# A nanobody against uroporphyrinogen-III synthase

The target is uroporphyrinogen-III synthase from Agrococcus, possibly one domain of it: MRVLIPRGGSWGDEVARLVAAAGFEPVVRPLVRTVPAEDQDALGRELARLADGGFDWLVVTSRSTVPVLPPVPGSVRVAAVGAATAAALRERGVPVDFVPARQSAAGLVAEWPVREGSAFWPRALDARPTVAEGLRRHGMRVTDVVAYRTVPVDAPALERGEPPIDAALVTSGSIARQVARLGLPAGARVIAIGEQTAEDCRALGLPVAGVAAQPSPAALVEALRASASEGA

The starting nanobody, numbered sequentially along its chain: QVQLVETGGGLVQAGGSLRLSCATSGFTIKDYYAGWYRQAPGKERELVASINFGGIAFYADSVKGRFTISRDNAKNTISLEMNSLKPDDTAVYYCNIWDLEDGEPLNWGQGTQVTVSS

Folding the sequences together gives this model.
């Protein structure tokens, strides 16, 4: 069983190891890449404001934001969506003041302390409005800016060329769109990293055969194993 | 193999200047963010300056106006010009680089000691 892993780097290596340990063939093929925001002036202005301590809170909802950040003043409180993002911030010397127990955008909003103040949310171009809208409902003055984009890799068509893939691990809406555009082989299945991604896949007509119990490499591969045991 | 080598540290009197240099090898730095960190005894390592792909730089409040980070993509080097040095700037200085895709610092070098005497 050949399993498409749509991201490289350390995450892709870990998933590939787990896929191989489960007895499947990992195929690491980045389908998207992270590129700078188009409006660097808007981003630069808000990053300068952050570096000057102009916000009460910095809200970080992806590890992809961390490379973009300037030195963060100690006067700025920092919220991270989950443990992996918090770890990346701490490696930069940025203390993290809040991580939700439910490690998702929804959990961050649901567990957000009720109070006034300003929040800065540097985000993906395609980020859902959940964070900004939710924090505004809590009474926060939210400033958001596009900090990075996720773009499709300009890759050759991968219709049914060299050995077809049997499954694709789909980790985001942008990955789901790329998989749909490139075309899954007949009989191939999708394993989504979470329910929101599963909904995105279904809306694109992709055959979702499993959803990871949590957004981790181990849970993703476990959902893959479970789906393969049920196939006939 | 990626390597980062910091040089240019030393002993300097307060008010003086130093220029740190970070030689990089094993890749082309133009596609990377870069930064200088420092670590004083008993303190955590902190990012004091960063510079993006387009050469836009940011500084910690403690060094703003006194330090200048720069990059020379042709030479694969990252520099930190430090002026108006204070005893509080005494630390081991480290450079690092990272990309937007992975976001993790590649490697830590041994650093270069900067000591500012009164």
């Amino acid at each position: 069983m050949r399993v498409l892993i749509p991201r490289g780097g350390s995450w892709g290596d870990e998933v590939a190891r787990l896929v191989a340990a489960a007895g499947f063939e990992p195929v690491v093929r980045p389908l998207v890449r992270t590129v700078p925001a188009e409006d660097q002036d808007a981003l630069g202005r808000e990053l300068a404001r952050l570096a000057d301590g102009g916000f009460d809170w910095l809200v970080v909802t992806s590890r992809s934001t961390v490379p973009v950040l300037p030195p963060v003043p100690g006067s700025v409180r920092v919220a991270a969506v989950g443990a992996a993002t918090a770890a990346a911030l701490r490696e930069r010397g940025v203390p993290v003041d809040f991580v939700p127990a439910r490690q998702s955008a929804a959990g961050l909003v649901a567990e957000w302390p009720v109070r006034e103040g300003s929040a800065f949310w540097p985000r993906a171009l395609d980020a859902r409005p959940t964070v900004a809208e939710g924090l505004r409902r809590h009474g926060m003055r939210v400033t958001d800016v596009v900090a990075y984009r996720t773009v499709p890799v300009d890759a050759p068509a991968l219709e049914r060329g060299e050995p077809p893939i049997d499954a694709a691990l789909v980790t985001s809406g942008s990955i789901a769109r790329q998989v749909a555009r490139l075309g899954l082989p007949a009989g191939a299945r999708v394993i989504a990293i979470g329910e929101q991604t599963a909904e995105d896949c279904r809306a694109l007509g992709l055959p979702v055969a499993g959803v990871a119990a949590q957004p981790s490499p181990a849970a993703l591969v476990e959902a893959l194993r479970a789906s393969a045991s049920e196939g006939a | 193999q990626v390597q980062l080598v910091e040089t240019g540290g030393g002993l300097v009197q307060a008010g003086g200047s130093l220029r740190l240099s970070c030689a990089t090898s094993g890749f082309t730095i133009k596609d990377y963010y870069a930064g200088w960190y420092r670590q004083a005894p008993g303190k955590e390592r902190e990012l004091v300056a960063s510079i993006n792909f387009g050469g836009i730089a940011f500084y910690a409040d403690s060094v703003k106006g006194r330090f200048t980070i720069s990059r020379d993509n042709a030479k694969n080097t990252i520099s930190l010009e430090m002026n108006s040095l204070k005893p509080d700037d005494t630390a081991v200085y480290y450079c690092n680089i990272w990309d937007l895709e992975d976001g993790e610092p590649l490697n830590w070098g041994q650093g270069t000691q900067v000591t500012v005497s009164s």

Structures and binding outcomes alike are predictions drawn from modeled interfaces, not measurements.

## The edge of CDR3

The first mutant swaps D to N at position 102 in the binder's CDR3, where the aspartate grazes target G9, S10 and R63. It is predicted to bind better and becomes the best design so far. N102 only brushes target G9, while elsewhere binder D61 no longer sits close to the similarly charged target D52. Easing that repulsion may help, but the local contacts do not explain the gain.

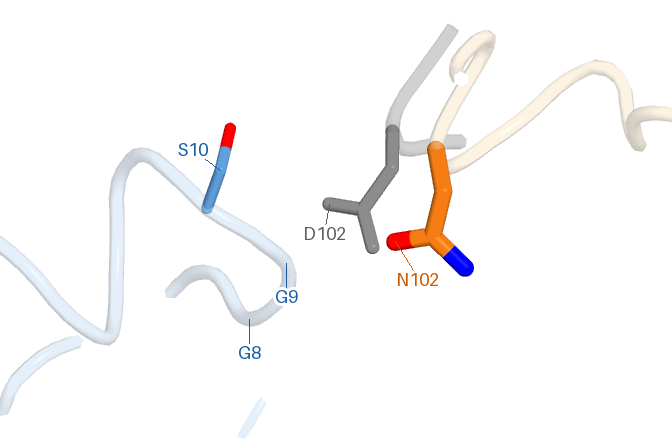
The swap of D to N at position 102 beside target G8, G9 and S10, with the old side chain gray, the new one orange and target residues blue. Dashes in these pictures mark polar contacts in a single prediction; the text follows the consensus of the predictions, so the two can differ.

## CDR2 and the target helix around L47

The next mutant combines F to S at position 53, F to Y at position 58 and N to D at position 102. In CDR2, F53 rests on target P36, and F58 lies against target L47, A48 and P70. N102 just reaches target G9. Predicted binding is far worse, and the mutant is set aside. The binder shifts: S53 hardly reaches P36, Y58 loses A48, and D102 forms a salt bridge with target R7. Hydrogen bonds from binder K64 and W98 to the target backbone also disappear. The new salt bridge evidently cannot offset the losses, though no single swap can be blamed.

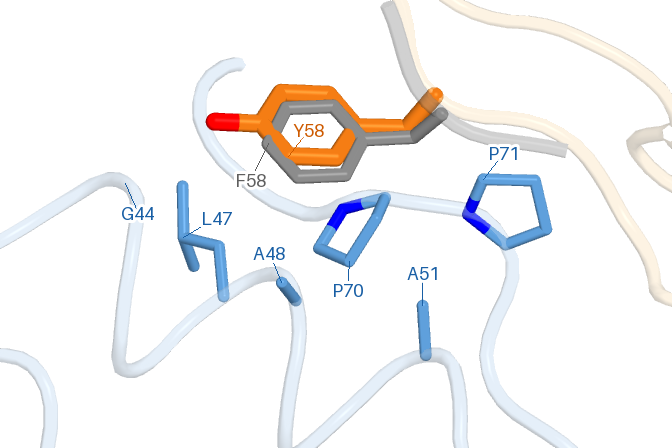
F to Y at position 58, among target L47, A48, P70 and P71.

F to L at position 58 now comes alone, replacing the ring that covers target L47, A48 and P70. This mutant is predicted to bind worse and is dropped. Leucine reaches the same residues, and binder A60 even gains contact with target P71. A broad, flat ring probably covers this nonpolar patch more fully than a smaller, branched side chain.

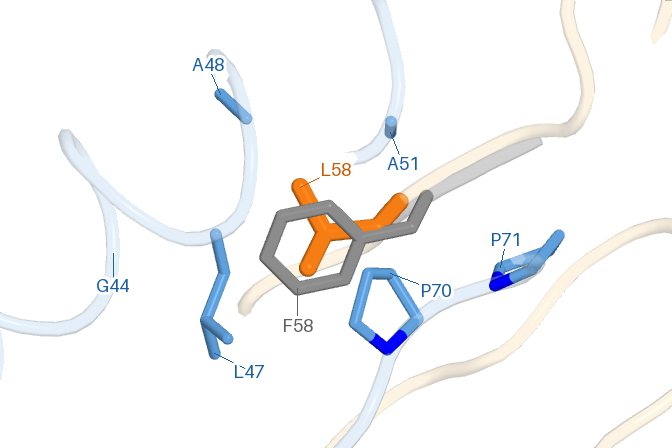
F to L at position 58, facing target L47, A48 and P70.

Another mutant carries A to S at position 57, F to N at position 58 and L to M at position 100. A57 has no lasting target contact, F58 sits on its nonpolar patch, and L100 in CDR3 nestles against target T34, V35, P36 and P67. The prediction is far worse binding, so none is kept. The model finds no reliable placement for the binder. Altering both hydrophobic anchors is a plausible cause, but their effects cannot be separated here.

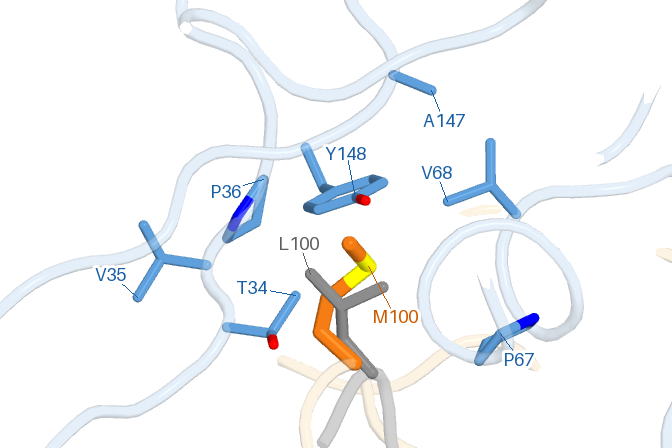
L to M at position 100, near target T34, V35, P36 and P67.

N to R at position 52 lengthens a CDR2 side chain that only skims target Q40. The mutant is predicted to bind worse, and N52 stays. Arginine hydrogen bonds to Q40, but binder E101 loses its hydrogen bond to the backbone of target T34. A long, charged residue may fit poorly beside target L43 and L47, disturbing contacts farther away.

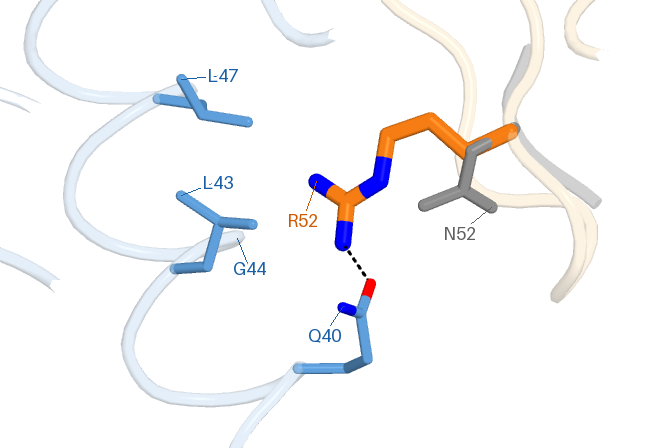
N to R at position 52, beside target Q40, L43 and L47.

F to N at position 58 is next made by itself, removing the ring from target L47, A48 and P70. Predicted binding is far worse, and F58 is retained. Asparagine holds on to P70 alone. Leucine at least preserved the nonpolar character, whereas a small polar amide probably offers this patch too little. This swap alone could account for the earlier result with positions 57, 58 and 100.

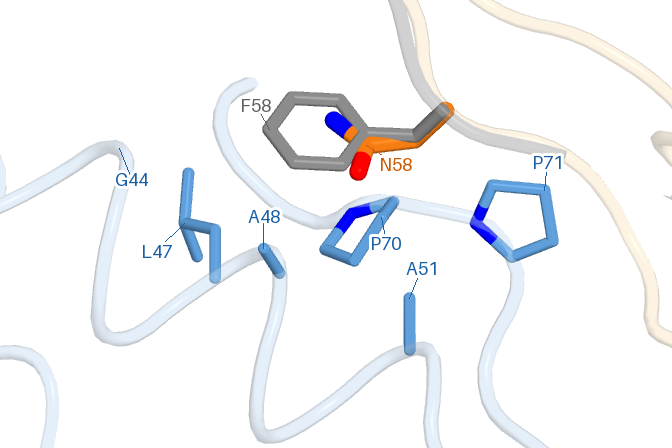
F to N at position 58, with target L47, A48 and P70.

Three CDR2 swaps follow together: N to L at position 52, F to S at position 53 and G to I at position 55. N52 skims target Q40, F53 leans on target P36, and G55 makes no steady contact. The combination is predicted to bind better, and all three enter the best design so far.

L52 now packs against target L47, S53 hydrogen bonds to target Q40, and I55 remains uninvolved. Binder Y37 gains a hydrogen bond to target R92, while binder F58 and A60 pick up target G44 and P71, respectively. The hydrogen bonds from binder K64 and W98 to the target backbone are lost. Matching leucine to a nonpolar surface and serine to a polar amide makes chemical sense, but the credit belongs to the group. Notice that S53 also appeared in a mutant that fared badly.

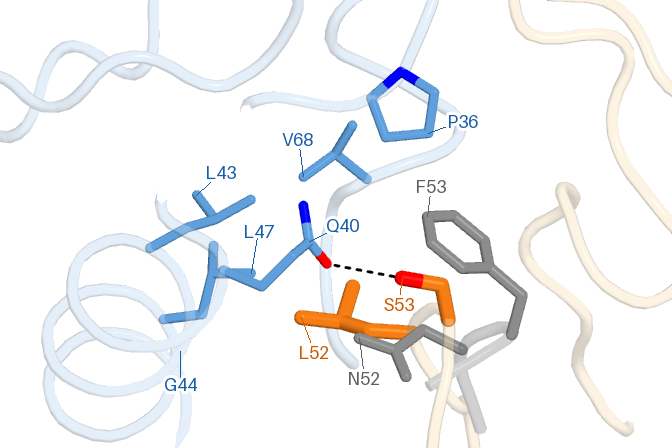
N to L at position 52 and F to S at position 53, near target P36, Q40, L43 and L47.

On this new background comes F to N at position 58, where the ring now touches target G44, L47, A48 and P70. The mutant is again predicted to bind far worse and is discarded. This time no convincing complex emerges, which suggests that the remodeled CDR2 still depends on the ring.

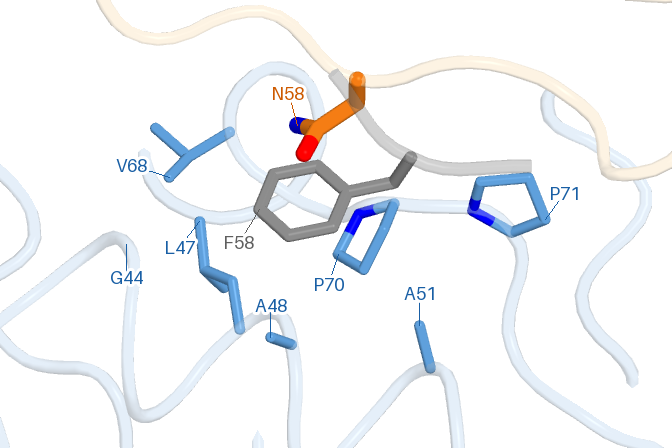
F to N at position 58, surrounded by target G44, L47, A48 and P70.

## Across the three CDRs

The next mutant joins L to D at position 52, L to M at position 100 and N to D at position 102. L52 contacts target L47. L100 lies on target T34, V35, P36 and P67, and its backbone hydrogen bonds to target S64. N102 grazes target G8, G9 and R63. Far worse binding is predicted, leaving the best design so far unchanged. The binder's position is too uncertain to read new contacts. Burying aspartate against a leucine is likely costly, and the swap at 102 undoes an earlier gain.

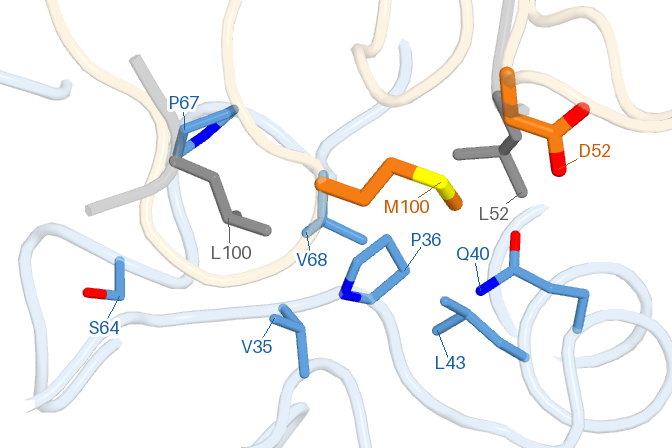
L to M at position 100 and L to D at position 52, with the mutant laid onto the earlier pose near target V35, P36, L43 and P67.

Y to D at position 33 comes with F to L at position 58 and P to A at position 105. Y33 in CDR1 packs against target P36, P67 and V68, F58 covers its usual patch, and P105 in CDR3 touches target E91. This mutant is predicted to bind far worse and is not kept. It docks differently, with D33 forming a salt bridge to target R33, L58 on target V151 and A105 on target P67. Losing both aromatic rings probably removes much of what favored the original arrangement.

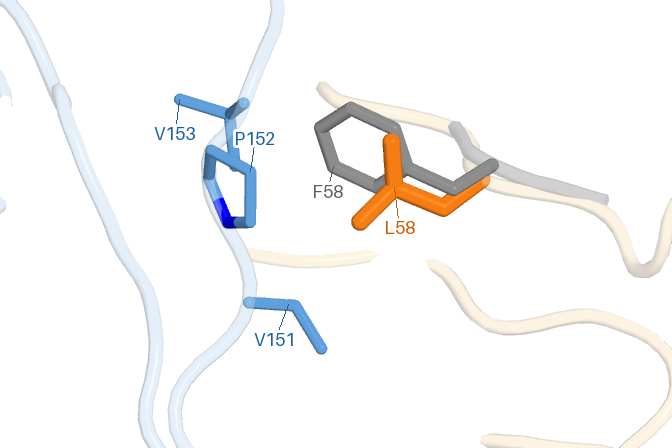
F to L at position 58, with the old binder laid onto the new pose beside target V151, P152 and V153.

Next are Y to W at position 33, S to D at position 50 and N to S at position 102. Y33 rests on target P36, P67 and V68. S50 in CDR2 lightly contacts target L69, P70, P71 and R92, and N102 skims target G8, G9 and R63. Predicted binding is far worse, so the set is dropped. No dependable binding geometry is found. Tryptophan may be too bulky, or aspartate unwelcome by the prolines despite the nearby R92, but neither idea is tested alone.

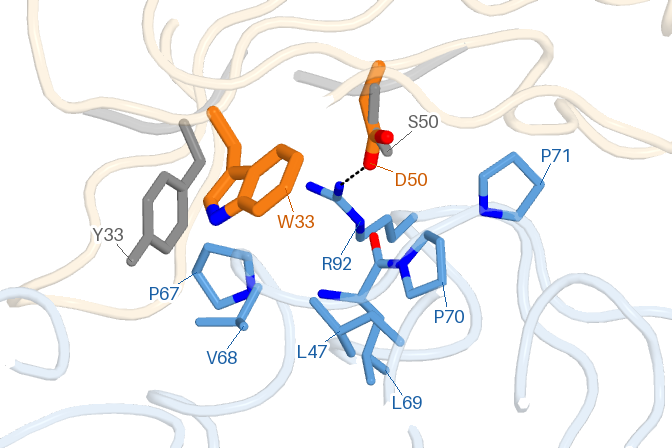
Y to W at position 33 and S to D at position 50, near target P67, V68, P70, P71 and R92.

K to S at position 30 changes a CDR1 residue with no stable target contact. Predicted binding is about the same, and the best design so far keeps K30. Serine makes no contact either, as expected for a position away from the interface.

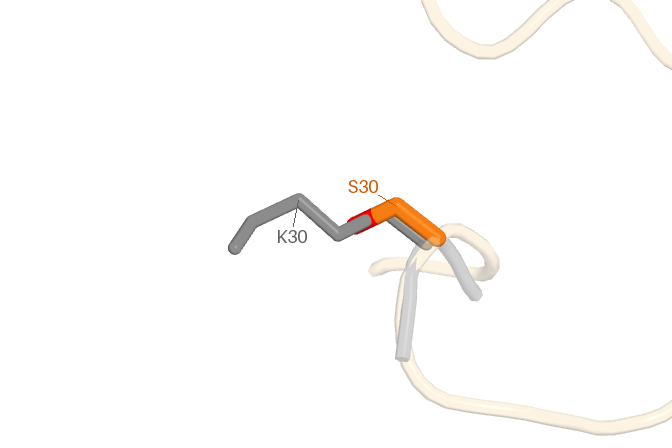
K to S at position 30, with no target residue close enough to draw.

Another mutant brings Y to R at position 33, S to G at position 53 and I to L at position 56. Y33 sits on target P36, P67 and V68, S53 hydrogen bonds to target Q40, and I56 in CDR2 brushes target Q40, D41 and G44. It is predicted to bind far worse, and the swaps are left behind. The model cannot settle on a complex. Arginine puts a charge against a nonpolar surface and glycine removes the serine hydroxyl, so either could contribute.

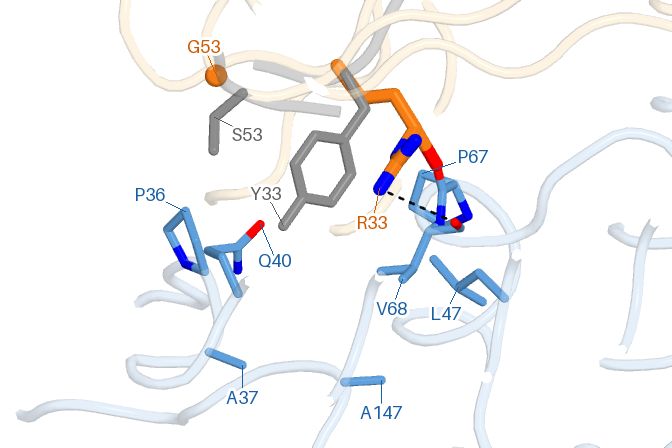
Y to R at position 33 and S to G at position 53, near target P36, Q40, P67 and V68.

W to D at position 98 replaces a large CDR3 ring spread over target V66, P67, A88, E91 and R92. The prediction is worse binding, so W98 stays. Aspartate keeps P67 and forms a salt bridge with R92, and binder L47 gains target P70. However, the hydrogen bonds from binder L100 to target S64 and from binder E101 to the backbone of target T34 vanish. Tryptophan's broad packing seems worth more than the charge pair, and it may also hold the rest of CDR3 in place.

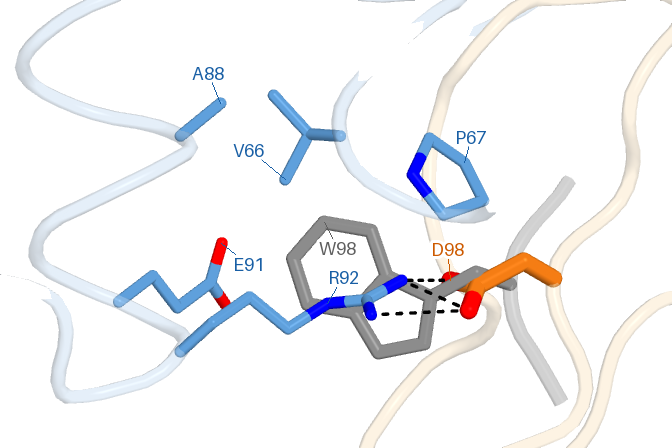
W to D at position 98, among target V66, P67, A88, E91 and R92.

I to F at position 29 is combined with K to S at position 30 and L to I at position 52. Neither CDR1 residue contacts the target steadily, while L52 packs on target L47. The mutant is predicted to bind better and becomes the best design so far. F29 and S30 stay clear of the target, I52 moves onto target L43, and binder L100 loses target P67. Since the swap at 30 made little difference alone, the gain may come from isoleucine's fit or from F29 shaping CDR1. The contacts do not settle which.

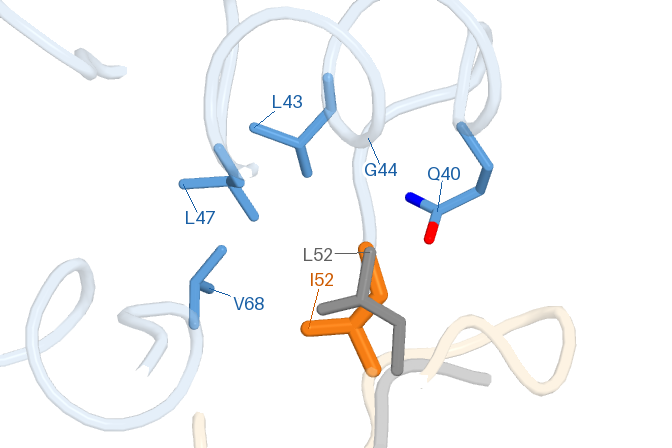
L to I at position 52, beside target Q40, L43 and L47.

F to H at position 58 arrives with L to K at position 100 and N to D at position 102. F58 covers target L47, A48 and P70. L100 packs on target T34, V35 and P36, with a backbone hydrogen bond to target S64, and N102 grazes target R7, G8, G9 and R63. Binding is predicted to be far worse, and none is adopted. The mutant has no trustworthy docked position, probably because polar or charged groups now occupy both hydrophobic anchor sites.

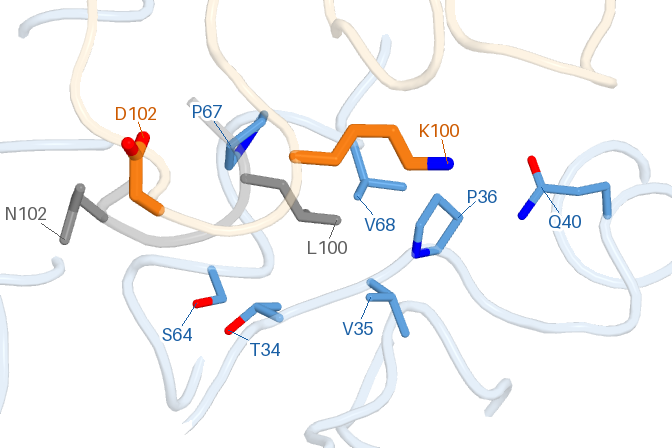
L to K at position 100 and N to D at position 102, with the mutant laid onto the earlier pose near target T34, V35, P36 and S64.

## The whole interface

The best design overall is the mutant that introduced F29, S30 and I52: QVQLVETGGGLVQAGGSLRLSCATSGFTFSDYYAGWYRQAPGKERELVASIISGIIAFYADSVKGRFTISRDNAKNTISLEMNSLKPDDTAVYYCNIWDLENGEPLNWGQGTQVTVSS

It also carries S53, I55 and N102. It is predicted to bind far better than the start, and its interface is modeled with confidence.

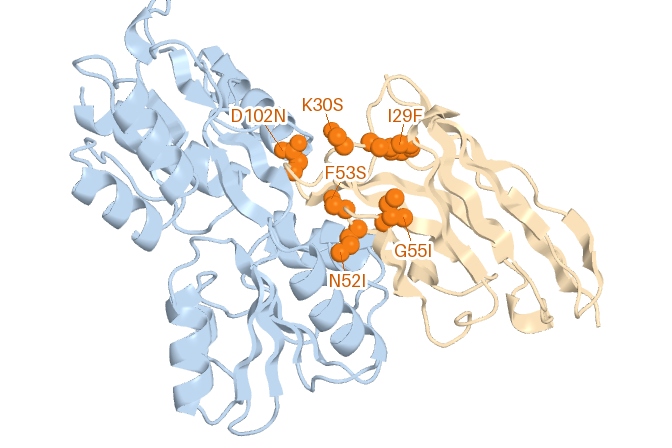
The final complex, with the target pale blue, the binder pale orange and side chains that differ from the start as orange spheres.

The predictions favor broad nonpolar packing. The clearest needs are phenylalanine at binder position 58, over target L47, A48 and P70, and a large ring at 98, where tryptophan spans target V66, P67, E91 and R92. Binder Y33 on target P67 and V68, and binder L100 on target T34, V35 and P36, also look worth keeping, although they are only changed in combinations.

With similar caution, the models favor a branched hydrophobic residue at 52, against target L43 or L47, and a small polar one at 53, beside target Q40. At 102 they prefer neutral asparagine to aspartate, while position 30 accepts lysine or serine. Polar contacts complete the modeled interface: binder E101 with target T34 and S64, binder E104 with target S10, binder Y37 with target R92, binder W108 with target E91, and binder K64 with target D52.

What the predictions disfavor is shrinking the aromatic anchors, placing charges against the nonpolar patches, and giving up extensive packing for a lone salt bridge or hydrogen bond.